A minibinder against a Frigoribacterium nucleoside deaminase

Our target was a nucleoside deaminase from Frigoribacterium. The site lay along a helix near its N-terminus and extended onto the neighbouring strands.

The target's sequence was: MTDRDDTFTALSVQRARENVAEGGKPFACLLVRDGEVVVEATNHVAQTGDPTAHAEIRAIRLAAEQGLTDLRGIDAYVTAYPCPMCLGALYYAQPDRVIYAVSREEEGEHYEDGNRLMTLDTFYDEYAKPLDERTLRAEKGRADDAVAPFVEWTARHPS

We began with this 64-residue, three-helix minibinder: RVTLSREVLRDPDFMDVAFEVFPEIRAQAAAAGRPFDTQDFAAEVYRRYREYMAANGLPPVPLQ

Folding the sequences together gives this model.
Amino acid sequence: MTDRDDTFTALSVQRARENVAEGGKPFACLLVRDGEVVVEATNHVAQTGDPTAHAEIRAIRLAAEQGLTDLRGIDAYVTAYPCPMCLGALYYAQPDRVIYAVSREEEGEHYEDGNRLMTLDTFYDEYAKPLDERTLRAEKGRADDAVAPFVEWTARHPS
Amino acid sequence: RVTLSREVLRDPDFMDVAFEVFPEIRAQAAAAGRPFDTQDFAAEVYRRYREYMAANGLPPVPLQ
């Protein structure tokens, strides 16, 4: 952890504060390569009505528009520890590090997201539940050729 | 009002100022017994960055 890491962390917090002043939720993400910010994004859920428009998701998508589809060599500075959706997205994007300003606990002391199925204090617990105990029901449908897309993909992309 | 755009954050001169200002604002807050405030930090970074731009005959960075 360095003074530069703390500088980028402070900048992400300031962007989040500016987003709140603009009517957005209190989250930002900076993608940094070699000490330079290559992407900046804020949460746009309130502005757009898109429930997936989290700062991390938008940052990953903006990076992809610039041809950065693999974030190795990049550090992600986020206002708060990622939610399960964003953490999963970050695993696909593969940044070197994720540096967060507030823990989930600290965030929960000051902020409520209002999410019906997954509250701030339980959203990781929900993913740990056995499949039949989760609030969101998932059921297997029946299709005789359900595996065909996977077989066809593999046939077209041999090792 | 000061808005941290992606364009200004990508300016190496702006970031050099930010790296210089950060420990100063942290020390000032500690000396005053007050928490660090990112708005005070950003405002001071912007103020010095604008002075640098003016001293070198460069146009102000757009707020967007």

Every structure and outcome here was computed, and none was confirmed by experiment.

In the starting model, binder Met15, Phe19, Phe22 and Phe41 covered the target helix around Thr7, Phe8, Ala10 and Leu11, while binder Leu9 reached toward the strands. Salt bridges joined binder Arg26 to target Asp3 and Asp6, and binder Asp37 to target Arg17. Each round mutated the best design so far, which I'll call the reference.

Round one, Phe22Val + Gln39Thr + Tyr52Arg, gave a far poorer predicted binder. Binder Phe22 had spanned target Asp6, Thr7 and Ala10, whereas valine reached only Thr7. Binder Thr39 kept glutamine's hydrogen bonds, and position 52 had no lasting contact either way. The missing ring was the likeliest cause, although it wasn't tested alone here.

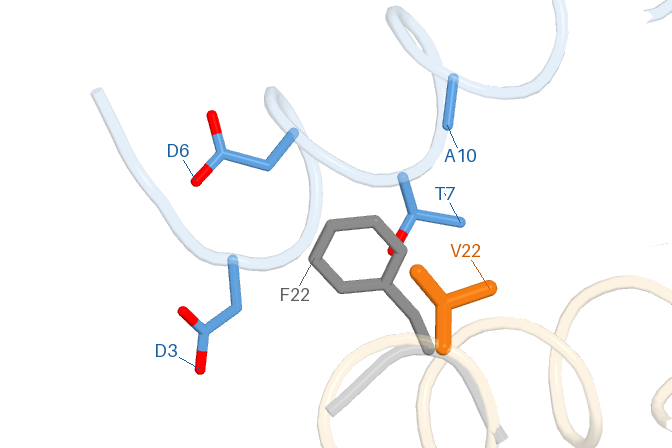
Phe22Val, with the old side chain in gray, the new one in orange, and target Asp3, Asp6, Thr7 and Ala10 in blue. Each close-up shows one of several predicted models, with close polar atoms joined by dashes; the text counts only contacts that most of the models share.

In round two, Arg10Glu was predicted to be very harmful. The arginine had only grazed target Val37, Val38 and Gln66. The variant could not be placed reliably on the target, so no new contacts were available to explain the loss.

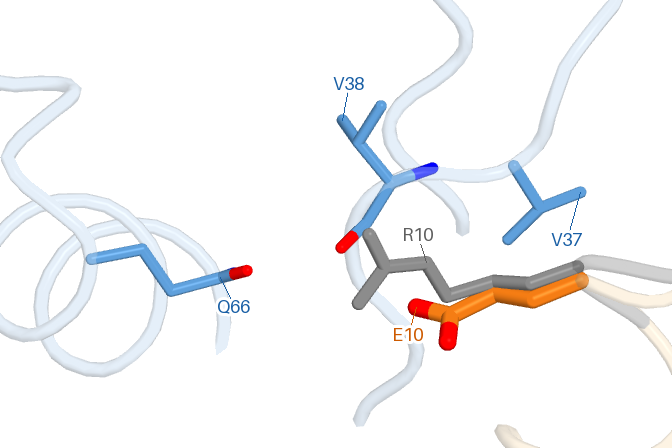
Arg10Glu laid onto the earlier design's pose, with target Val37, Val38 and Gln66.

Round three tried Arg10Phe, and predicted binding was stronger. Where arginine had made glancing contact, phenylalanine lay against target Val37, Val38 and Val39. This nonpolar stretch of strand probably suited a ring better than a charged group, which is costly to take out of water. The variant became the reference.

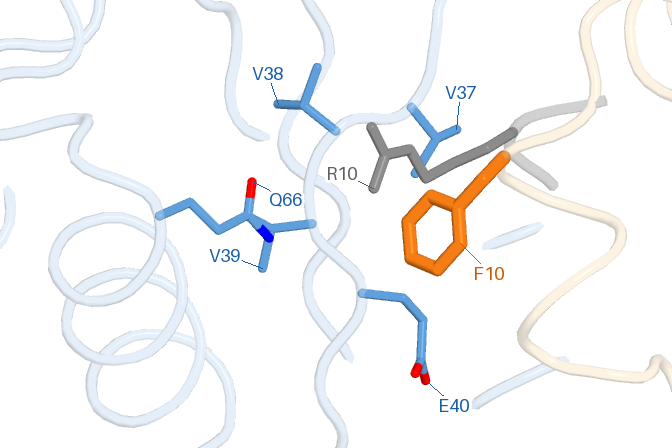
Arg10Phe beside target Val37, Val38, Val39, Glu40 and Gln66.

Leu9Phe + Met15Arg + Arg26His, in round four, was expected to reduce affinity sharply. Binder Phe9 traded target Glu40 for Leu30. The arginine at binder position 15 bonded to target Gly35 and Glu36 but let go of Leu11, and binder His26 lost the salt bridges to target Asp3 and Asp6. Either loss could have outweighed the new contacts.

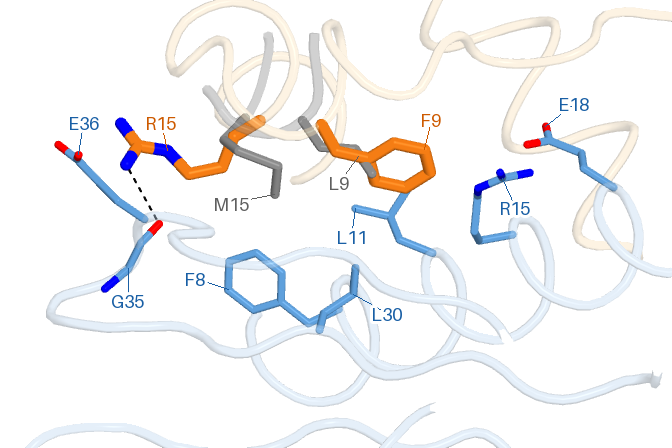
Leu9Phe + Met15Arg among target Phe8, Leu11, Arg15, Leu30, Gly35 and Glu36.

With Asp37Trp in round five, predicted binding was much weaker. The aspartate had paired with target Arg17, and the variant had no dependable placement. A bulky, neutral ring cannot make that salt bridge, and it may also have disturbed the binder's loop.

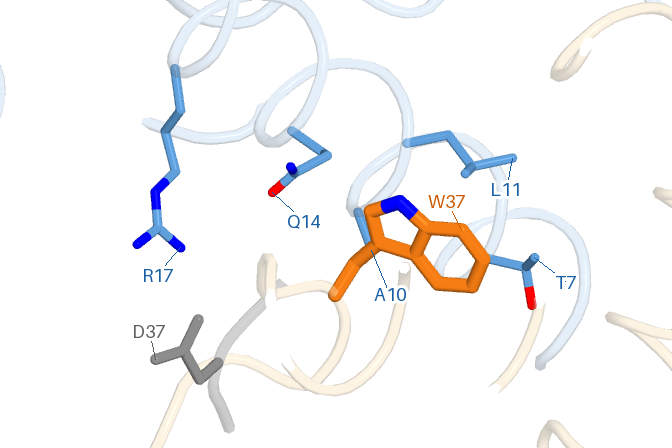
Asp37Trp laid onto the earlier design's pose, near target Ala10, Gln14 and Arg17.

Round six, Thr3Arg + Leu9Tyr + Gln39Asn, produced a better predicted binder. Binder Thr3 had rested on target Glu18, while arginine reached Ala21 and formed a salt bridge with Glu22. Binder Tyr9 kept leucine's contacts with target Leu11 and Arg15, exchanged Glu40 for Leu30, and hydrogen-bonded to Glu18, plausibly a good use of a ring with a polar tip. Binder Asn39 kept a backbone hydrogen bond to target Gln14 and added a side-chain bond. No single mutation could be credited, and all three joined Phe10 in the new reference.

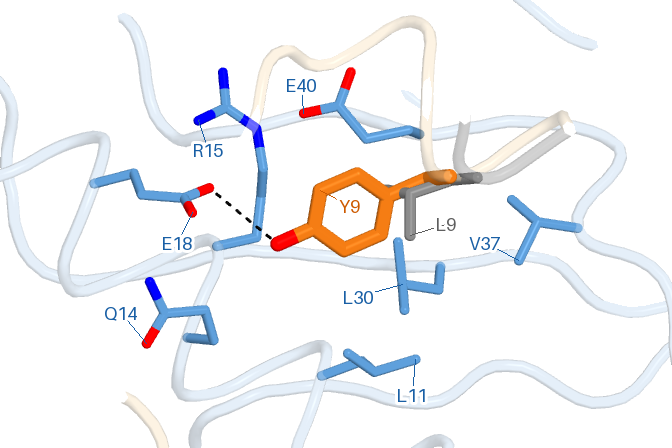
Leu9Tyr among target Leu11, Arg15, Glu18, Leu30 and Glu40.

In round seven, Asp16Glu + Leu58Lys + Pro59Glu was predicted to be harmless, with no gain, so the reference stood. None of the original residues had held the target steadily, and among the replacements only Glu16 even brushed it, at target Arg4.

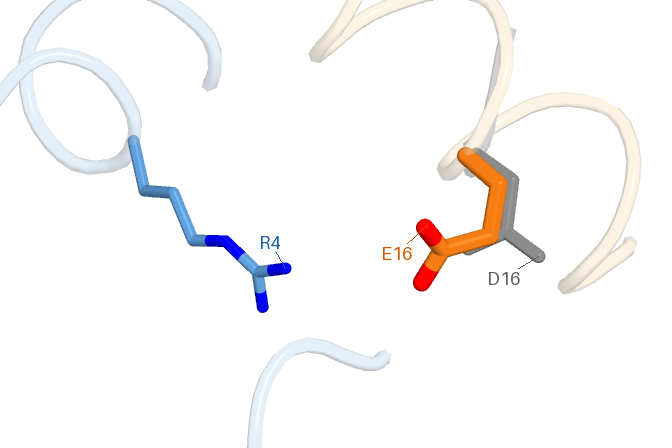
Asp16Glu near target Arg4.

Round eight combined Val8Thr + Asp16Glu + Ile25Val and gave a much poorer predicted binder. Again, the only direct contact was binder Glu16 skimming target Arg4. Elsewhere, binder Val2, Arg3 and Leu4 lost contacts with target Gln14, Ala21 and Glu18, respectively. Changes in the binder's own packing may have shifted that segment, but the cause remained uncertain.

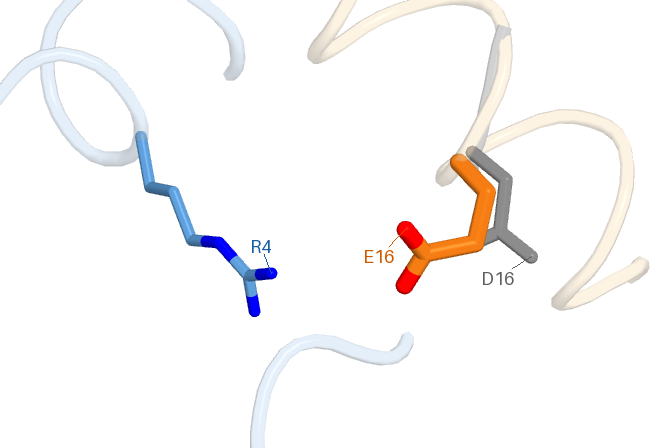
Asp16Glu shown with target Arg4.

Phe19Arg + Phe22Met + Asn39Glu, in round nine, was expected to reduce affinity. Binder Phe19 had covered target Arg4, Thr7 and Phe8. Its replacement bonded to target Gly35 and Glu36 but brought a positive charge close to Arg4. Binder Met22 lost target Ala10, while binder Glu39 gained a salt bridge with target Arg17. The new polar contacts apparently did not repay the lost aromatic packing and the repulsion.

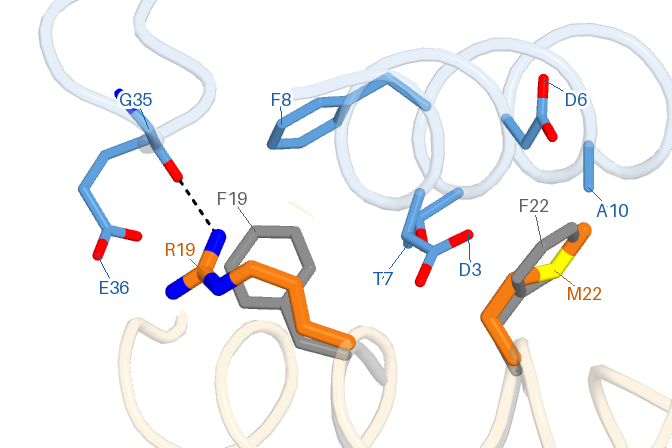
Phe19Arg + Phe22Met with target Asp6, Thr7, Phe8, Ala10, Gly35 and Glu36.

Round ten made one mutation, Leu4Met, and predicted binding was far weaker. Leucine had leaned on target Glu18 and made a backbone hydrogen bond to it, whereas methionine hardly reached it. Binder Val2, Arg3 and Tyr9 also lost contacts, suggesting that the branched leucine had helped seat the whole N-terminal segment.

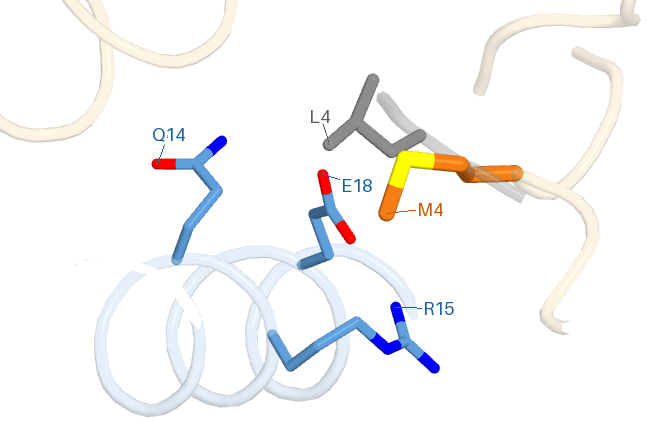
Leu4Met beside target Gln14, Arg15 and Glu18.

In round eleven, Phe41Asp was predicted to be harmful. The ring had sat against target Ala10 and Leu11, while aspartate made no lasting contact, and binder Phe36 came off target Ala10 too. A short, charged side chain was presumably a poor match for this nonpolar face.

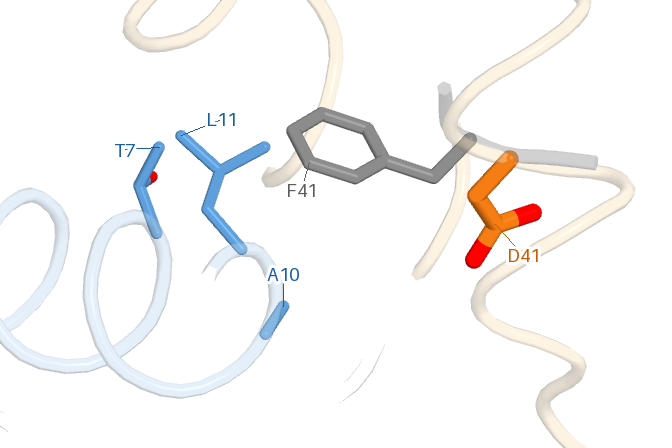
Phe41Asp with target Thr7, Ala10 and Leu11.

Glu24Gln, in round twelve, left predicted binding about the same. Neither side chain engaged the target from this spot on the binder's second helix, so the charge seemed to matter little. The reference was kept.

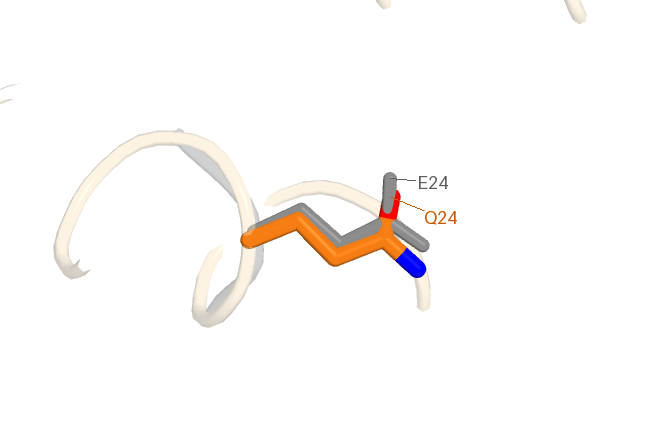
Glu24Gln, with no target residue close enough to be drawn.

Round thirteen tested Asp16Glu alone, and it was a poorer predicted binder. Glutamate again brushed target Arg4, where aspartate had made no steady contact, and binder Arg3 slipped off target Ala21. The contacts did not clearly explain why the mutation was tolerated in round seven but not here.

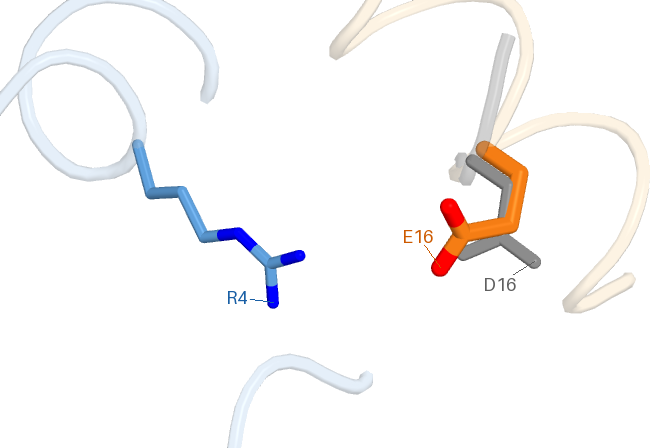
Asp16Glu alongside target Arg4.

For Leu4His + Tyr9Val + Phe19Asp in round fourteen, predicted binding was much weaker. The original residues had contacted the target helix from Arg4 to Glu18, and the variant found no reliable position. Removing packing at both ends of the site was a plausible cause, though the mutations' effects could not be separated.

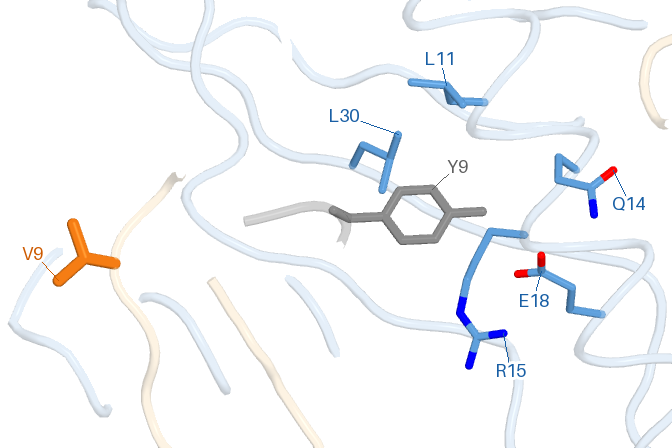
Tyr9Val laid onto the earlier design's pose, with target Leu11, Arg15, Glu18 and Leu30.

Round fifteen, Pro59Glu, was predicted to be harmless but no improvement, and it was not carried forward. This position in the binder's tail had no steady contact with the target before or after.

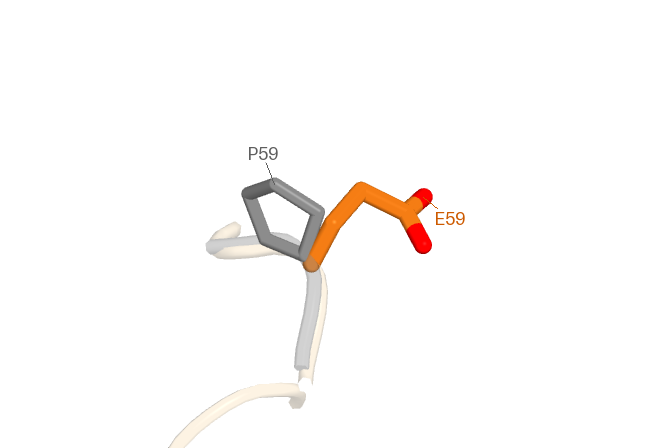
Pro59Glu, with no target residue near enough to show.

In round sixteen, Arg6Lys + Phe10Glu + Arg26Lys was expected to reduce affinity greatly. Both lysines kept a positive charge, yet binder position 6 lost its salt bridge to target Glu40, and position 26 lost those to target Asp3 and Asp6. Arginine's longer reach and broad charged tip may have been needed. Binder Glu10 still met target Val37 and Val38 but gave up Val39 and Glu40, so any of the three mutations could have contributed.

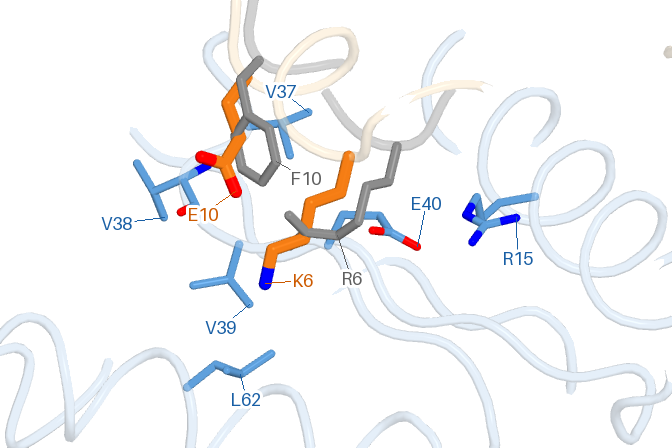
Arg6Lys + Phe10Glu with target Val37, Val38, Val39, Glu40 and Leu62.

Round seventeen tried Phe22Thr, and predicted binding was weaker. The ring's spread across target Asp6, Thr7 and Ala10 gave way to a hydrogen bond with Thr7. Valine and methionine had also covered less of this patch, so broad coverage was probably what the position required.

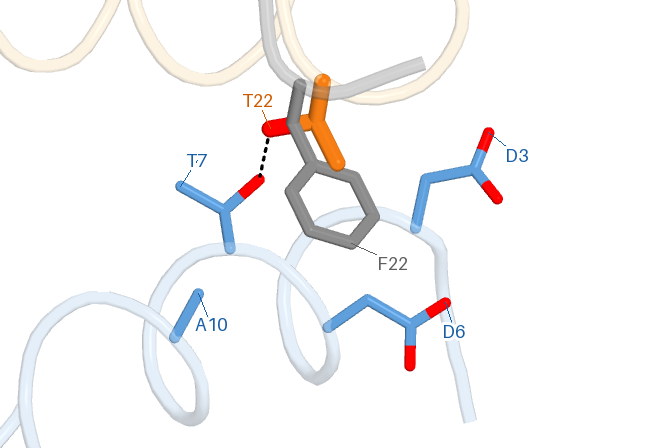
Phe22Thr beside target Asp3, Asp6, Thr7 and Ala10.

The best design overall was therefore the reference from round six. It carried Thr3Arg + Leu9Tyr + Arg10Phe + Gln39Asn and was a far better predicted binder than the starting design, with a confidently modelled interface.

Its sequence was: RVRLSREVYFDPDFMDVAFEVFPEIRAQAAAAGRPFDTNDFAAEVYRRYREYMAANGLPPVPLQ

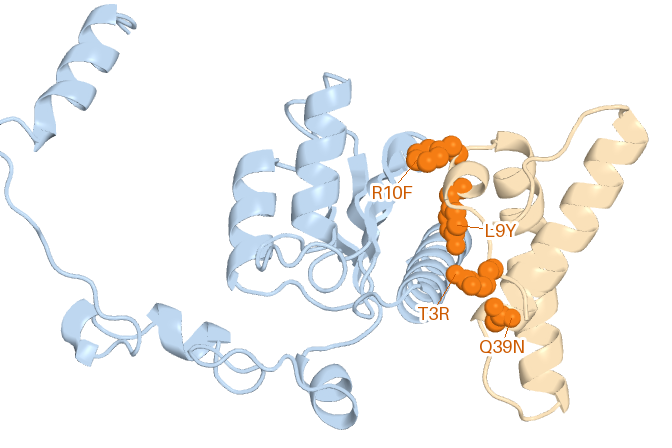
The whole final complex, with the target in pale blue, the binder in pale orange, and side chains that differ from the start as orange spheres.

So what did this target want from a binder? The predictions favored phenylalanines at binder positions 19, 22 and 41, together with Met15, covering target Thr7, Phe8, Ala10 and Leu11. They also favored a ring at binder position 10, against the valines of the target strand, and leucine at binder position 4, against target Glu18. Single mutations supported these preferences at positions 4, 10, 22 and 41.

Around that core, the predictions favored complementary charges: binder Asp37 facing target Arg17, and binder arginines 3, 6 and 26 facing target Glu22, Glu40 and the Asp3 and Asp6 pair, respectively. Binder Tyr9 and Asn39 supplied hydrogen bonds to target Glu18 and Gln14, although they, like the arginines, were judged only in combinations. The things to avoid were small or charged replacements for the rings, loss of the salt bridges, and the assumption that a conservative mutation such as Leu4Met or Asp16Glu would leave predicted binding intact.